Designing a nanobody against a bacterial four helix bundle protein

This site poses a mixed chemical problem: a binder must cover greasy helix side chains while also accommodating a lysine-rich tail and its exposed backbone. The target is a four helix bundle protein from candidate phyla bacteria. Every structure and binding outcome here is a computer prediction, with nothing measured in the laboratory.

The target sequence is: MLIKDFTDILAWQKAQSLAVSVITMLGKNDDITLKYEIIKAALSVPSAIAAGFERRSQGEFKEFLYLAKAKASEVRTLLLVAKDIQEIDQSTCDDLMSQVEDVSKLTYGFIKTFIDKDKKKKTTEAVA

The starting nanobody is: QVQLQESGGGLVQPGGSLRLSCTASESNVPIEPMGWYRQISGKERELVARIFMYIVSTDYSDSVKGRFTITRDNTKNTVYLQMNSLKRGDTAVYYCNADYTEDDDKYEIWGQGTQVTVSS

Here is the predicted structure of the unmutated complex.
Amino acid sequence: MLIKDFTDILAWQKAQSLAVSVITMLGKNDDITLKYEIIKAALSVPSAIAAGFERRSQGEFKEFLYLAKAKASEVRTLLLVAKDIQEIDQSTCDDLMSQVEDVSKLTYGFIKTFIDKDKKKKTTEAVA
Amino acid sequence: QVQLQESGGGLVQPGGSLRLSCTASESNVPIEPMGWYRQISGKERELVARIFMYIVSTDYSDSVKGRFTITRDNTKNTVYLQMNSLKRGDTAVYYCNADYTEDDDKYEIWGQGTQVTVSS
């Protein structure tokens, strides 16, 4: 399957939306100690996906997708710290955490669709 | 093992509409793409429409573009084919088709087929 642009990748679209949500929900709040760390980590997720798409091989692309997943975990960690020190409310944290989980799941699911091109697809019939 | 459950076929007059659905039984493995092929009597199966989950993309055969629309409900692991402006030439058995990945192997699975008949 041929991907024409990294903007067609659902994980990228959700990572972009996560970054926008982080900036929108947290960016004007000067009482958040970790605000810029959270924003930087959130921006790194779609950036890693886009960078991986531009690499020369499927193996390099997969490594950048795992990096994006790692950066999503960094966002999760920073959000949990911000919640535990009571700088963001539960509703905001739950919303952003849900988006992080979606990005992580979609990134991993996309990785798992990458098949060694020497392998043949196996066909199974429907079970009545 | 992934199983596909199809529904929605039937008899309709030319110009009419039908909606097919196909649900995959397993939600713990990547399933991409999903869609429909059809087999017109005496011919080989041909792609009708398919939708990707991890890539925002849809494919349609030229013969159904503008008339058929495929959508996906990820919460139900279900794809829908809205068939509008049906023609007698759309009469066929429609088979749901999906790819899934399990234990680093890729599998293809077919549904049992659903008859769509366009006749006056």

Residues are numbered sequentially along each chain, without an antibody numbering scheme. Each round mutates the baseline, the best nanobody so far.

How does predicted binding shift, if at all, with Y54F in CDR2? It hardly shifts, and the baseline stays. Like tyrosine, phenylalanine packs against target L106, G109, F110 and T113 and keeps the backbone hydrogen bond to L10. The hydroxyl therefore seems dispensable on this largely nonpolar surface.

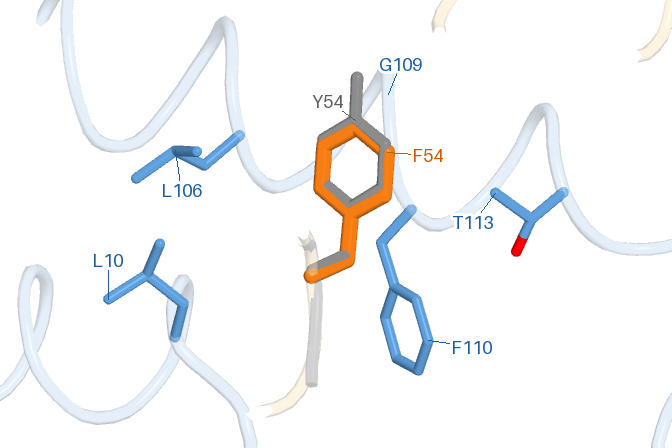
Y54F beside target L10, L106, F110 and T113, with the old side chain gray, the new one orange and target residues blue. Dashes in these pictures mark polar contacts in a single prediction; the text goes by what most predictions agree on, which may be fewer bonds.

Do V56Y in CDR2 and K106W in CDR3 improve recognition of the target? No, predicted recognition worsens greatly, with no reliable docking. Binder V56 had rested on target L10 and bonded backbone to backbone with D8; binder K106 had lain against target I115 and K121. Either bulky ring might crowd its site.

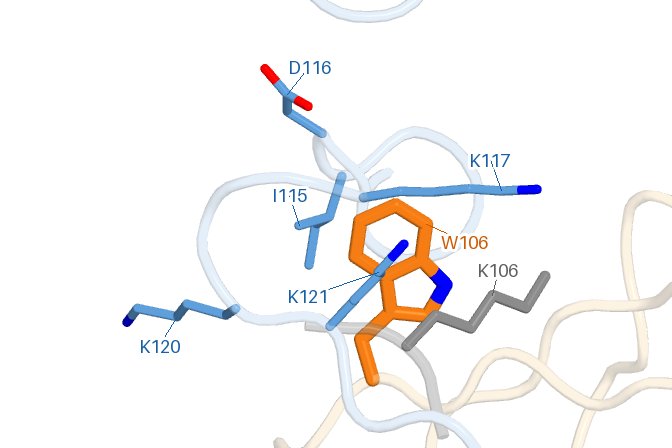
K106W near target I115, K120 and K121.

Do M53V in CDR2 and I109L in CDR3 favour or disfavour predicted binding? They do neither, so they are not kept. Both residues at binder position 53 only graze target L10. Leucine sits more closely on target T124, but binder E108 loses a hydrogen bond there. These positions look peripheral.

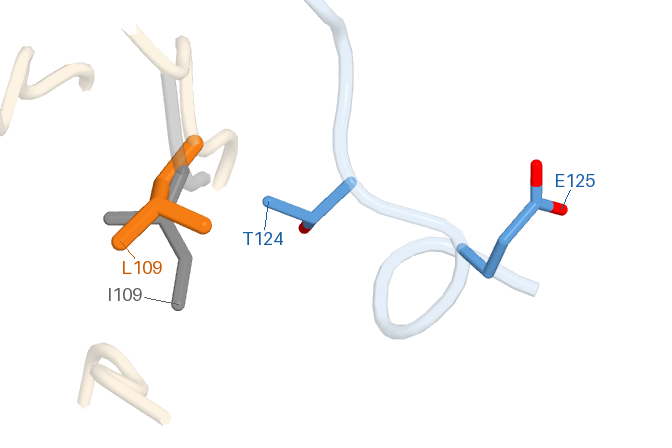
I109L near target T124 and E125.

Is K106D predicted to bind more weakly than the baseline, or more strongly? Much more weakly, most likely: the model cannot place it confidently. Lysine's hydrocarbon stem had packed against target I115 and K121 while its backbone paired with K122. A short, charged aspartate is probably a poor substitute, despite the surrounding lysines.

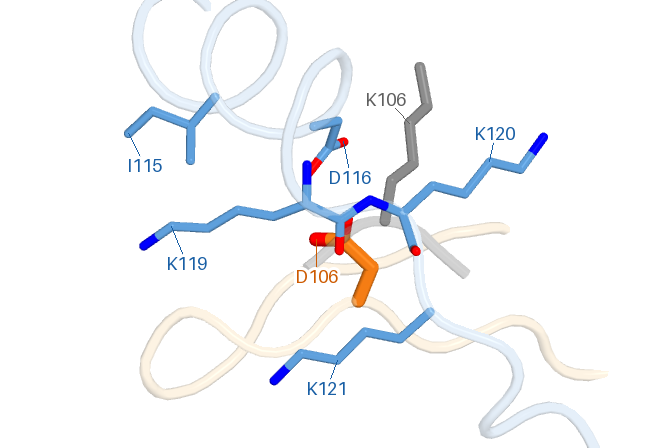
K106D near target I115, K119 and K121.

Does predicted binding shift with K106L and I109K? Not appreciably, and both are set aside. Leucine preserves the contacts with target I115, K121 and K122, and the new lysine leans on target T124. Binder position 106 thus appears to need nonpolar packing more than positive charge.

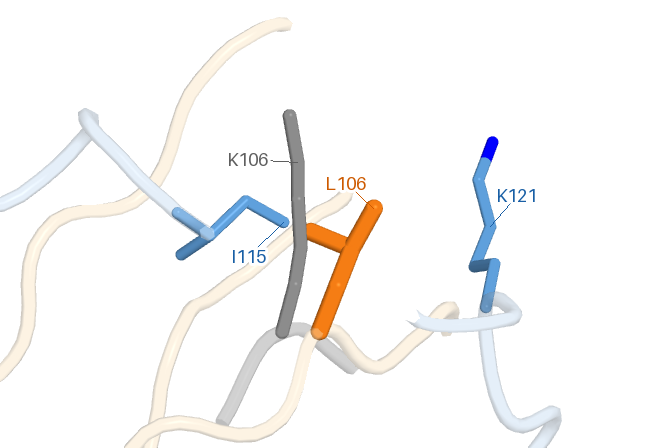
K106L against target I115 and K121.

Do D104T and E108Y, both in CDR3, improve recognition? No, computed recognition worsens. Threonine gives up aspartate's salt bridge to target K112 and only brushes K119. Tyrosine keeps the backbone pairing with target K122 and T124, but swaps the K121 salt bridge for a hydrogen bond and loses the bond to T123. Either mutation could be responsible.

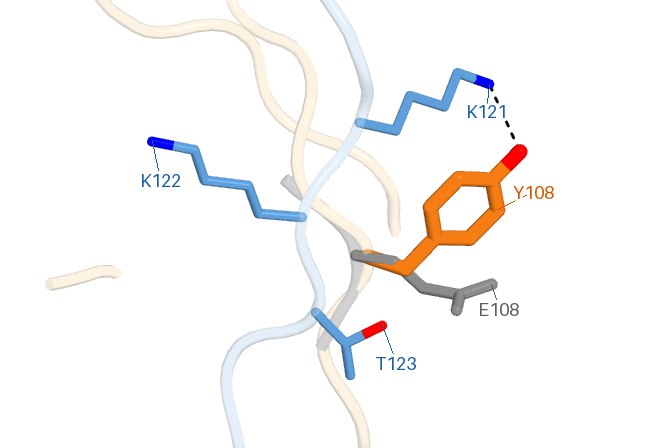
E108Y beside target K121, K122 and T123.

Does D104N favour or disfavour binding in the model? It favours predicted binding and becomes the baseline. The salt bridge to target K112 and backbone bond to K119 give way to hydrogen bonds with target D116, including its backbone. An amide can donate hydrogen bonds where a carboxylate would be repelled, which may explain the gain. Binder N28 also reaches target K112, while binder P30 and T101 settle against target T113.

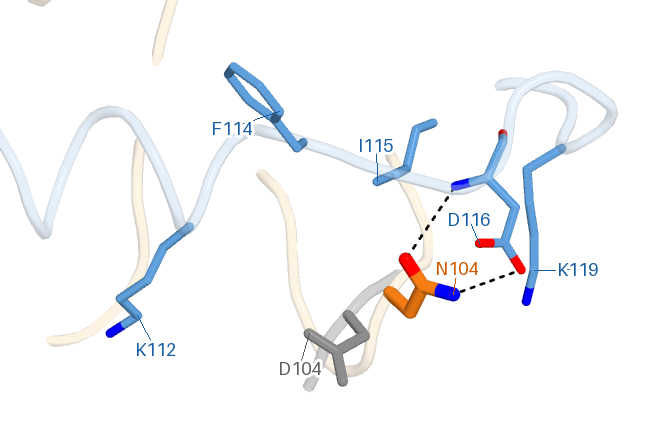
D104N among target K112, D116 and K119.

Would Y54R be expected to bind more weakly or more strongly? Far more weakly, the model predicts, finding no dependable pose. Tyrosine had covered the patch around target L106 and F110, where burying a charge is probably costly.

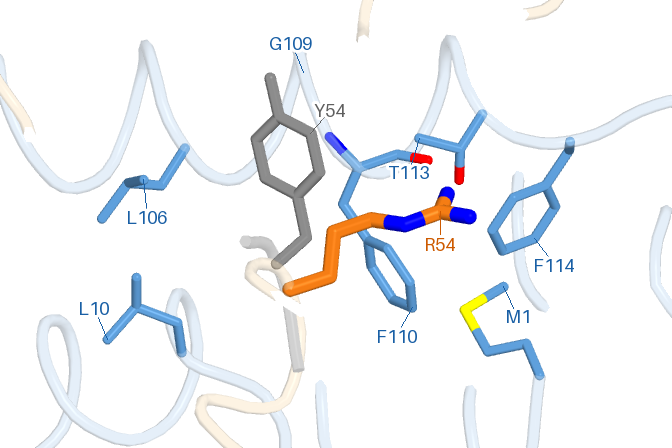
Y54R, laid onto the earlier design's pose, near target L106, F110 and T113.

Which way does computed binding shift with N104L and D105E in CDR3? It shifts downward. Leucine packs on target I115 and D116 and bonds through its backbone, but lacks asparagine's hydrogen-bonding side chain. Glutamate retains the salt bridge to target K122 but loses that to K119, and binder E108 loosens from target K121 and T123. Their separate effects are unresolved.

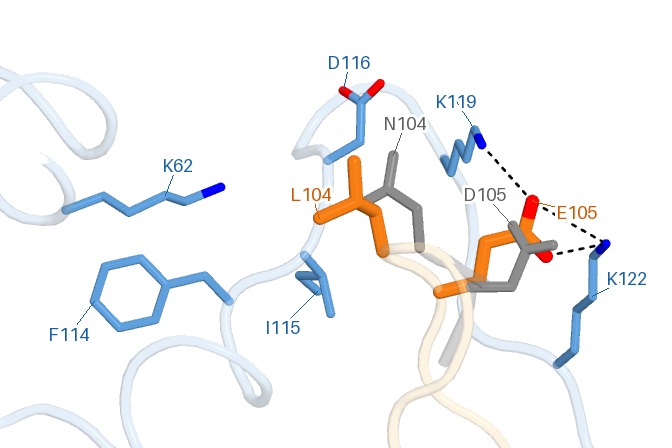
N104L and D105E near target I115, D116, K119 and K122.

Do N104L and Y107L in CDR3 improve recognition? No, predicted recognition worsens sharply, leaving the complex uncertain. The mutations remove the amide that bonded to target D116 and the ring that lay against target K122. This steeper fall hints that the ring matters, though it is never changed alone.

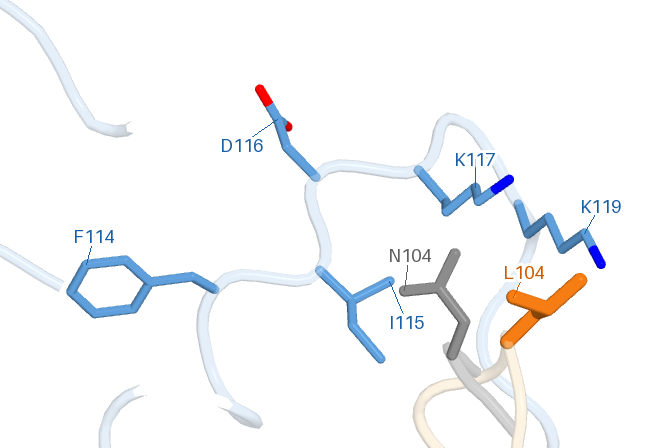
N104L near target I115, D116 and K119.

Does I55A in CDR2 favour or disfavour modelled binding? It strongly disfavours it, and no convincing pose emerges. Isoleucine had nestled against target I3 and F110; alanine's methyl group is presumably too small to fill that space.

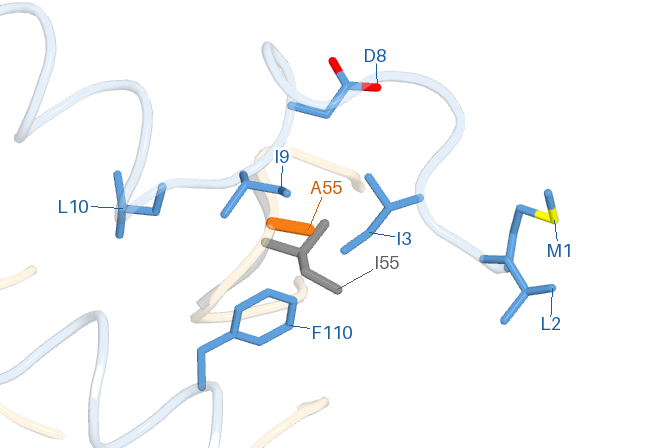
I55A near target I3 and F110.

Is the Y54D and E108M variant predicted to bind more weakly or more strongly? Much more weakly, most likely, as it has no trustworthy docking. Aspartate replaces the ring on the helix patch with a charge, and methionine removes the carboxylate near target K121 and T123. Both could contribute.

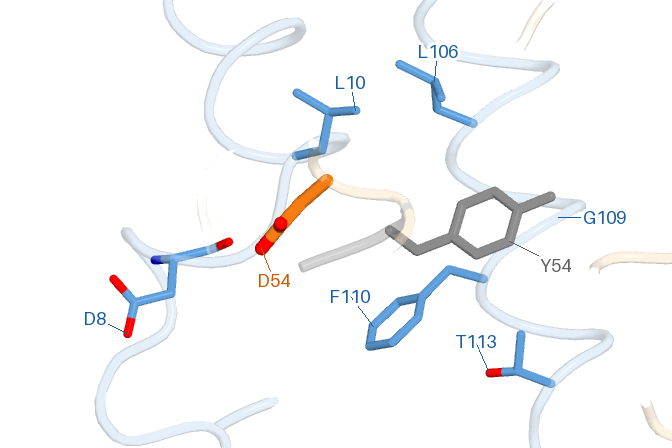
Y54D, laid onto the earlier design's pose, near target L106, F110 and T113.

How does predicted binding shift with Y54V and, in CDR3, D99E? Steeply downward, with no settled pose. Valine is nonpolar but may cover too little of the patch around target F110. Glutamate's extra length could also disturb the salt bridge that binder D99 made with target K121.

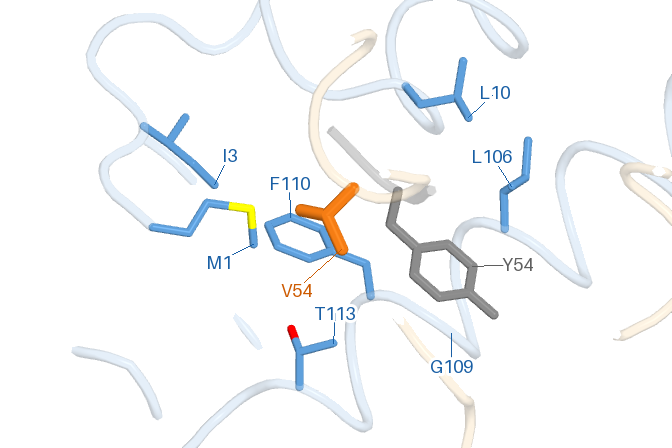
Y54V near target L106, F110 and T113.

Does P30R in CDR1 improve recognition? No, modelled recognition is far worse and the binder's placement is doubtful. Proline had fitted against target K112 and T113. Arginine brings bulk and positive charge beside that lysine, and may also loosen the loop.

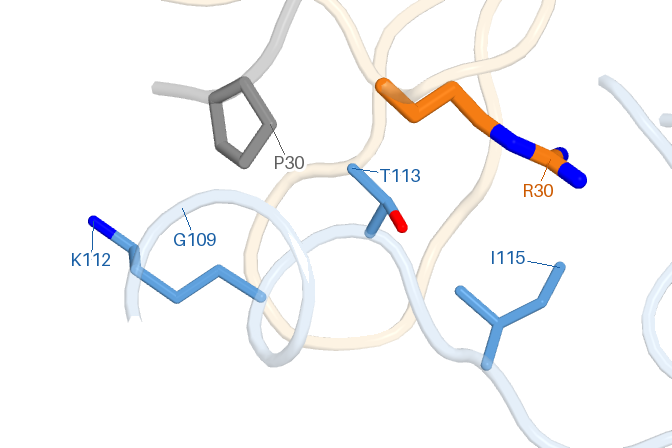
P30R, laid onto the earlier design's pose, near target K112 and T113.

Do S57K in CDR2 and D105E favour or disfavour predicted binding? They favour it, and both join the baseline. Serine had no consistent contact, and lysine only skims target L2. Glutamate keeps the salt bridges to target K119 and K122, with its packing now on K119 alone. These modest differences do not explain the gain, and neither mutation can take sole credit. The result does hint that N104L was the costly partner when it was paired with D105E earlier.

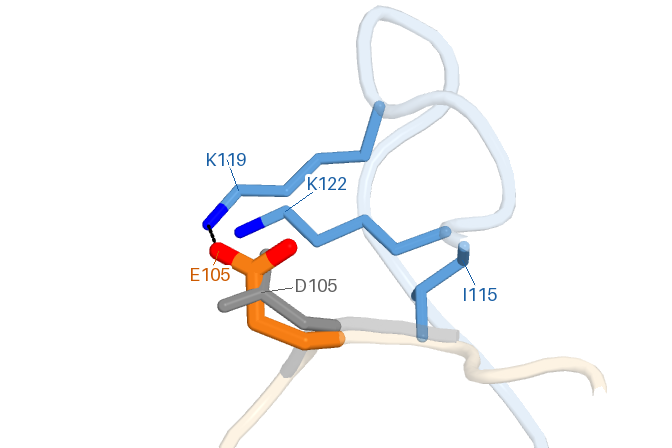
D105E beside target K119 and K122.

The best design overall carries S57K, D104N and D105E. It has a confidently modelled interface and is predicted to bind far better than the starting nanobody.

Its sequence is: QVQLQESGGGLVQPGGSLRLSCTASESNVPIEPMGWYRQISGKERELVARIFMYIVKTDYSDSVKGRFTITRDNTKNTVYLQMNSLKRGDTAVYYCNADYTEDNEKYEIWGQGTQVTVSS

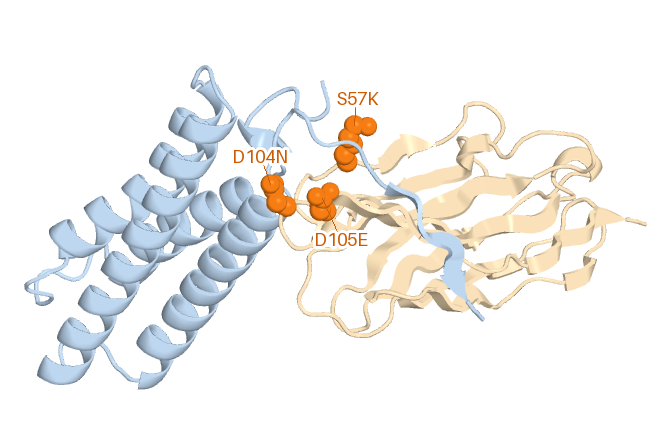
The final complex, with the target pale blue, the binder pale orange and side chains that differ from the start as orange spheres.

On the helical face, the predictions favour an aromatic ring at binder position 54 over target L106 and F110, a substantial nonpolar residue at 55 against target I3, and compact proline at 30 against target K112 and T113. Along the tail, they favour asparagine at binder 104 for target D116, an acid at 105 for target K119 and K122, and a nonpolar stretch of side chain at 106 against target K121. They also favour keeping the backbone pairing of binder 106 and 108 with the target's strand.

The predictions argue against charge at binder 54, shrinking 55, arginine at 30 and aspartate at 106. More tentatively, since the evidence comes from paired mutations, they favour keeping binder V56, D99, Y107 and E108, and avoiding leucine at 104 or tryptophan at 106.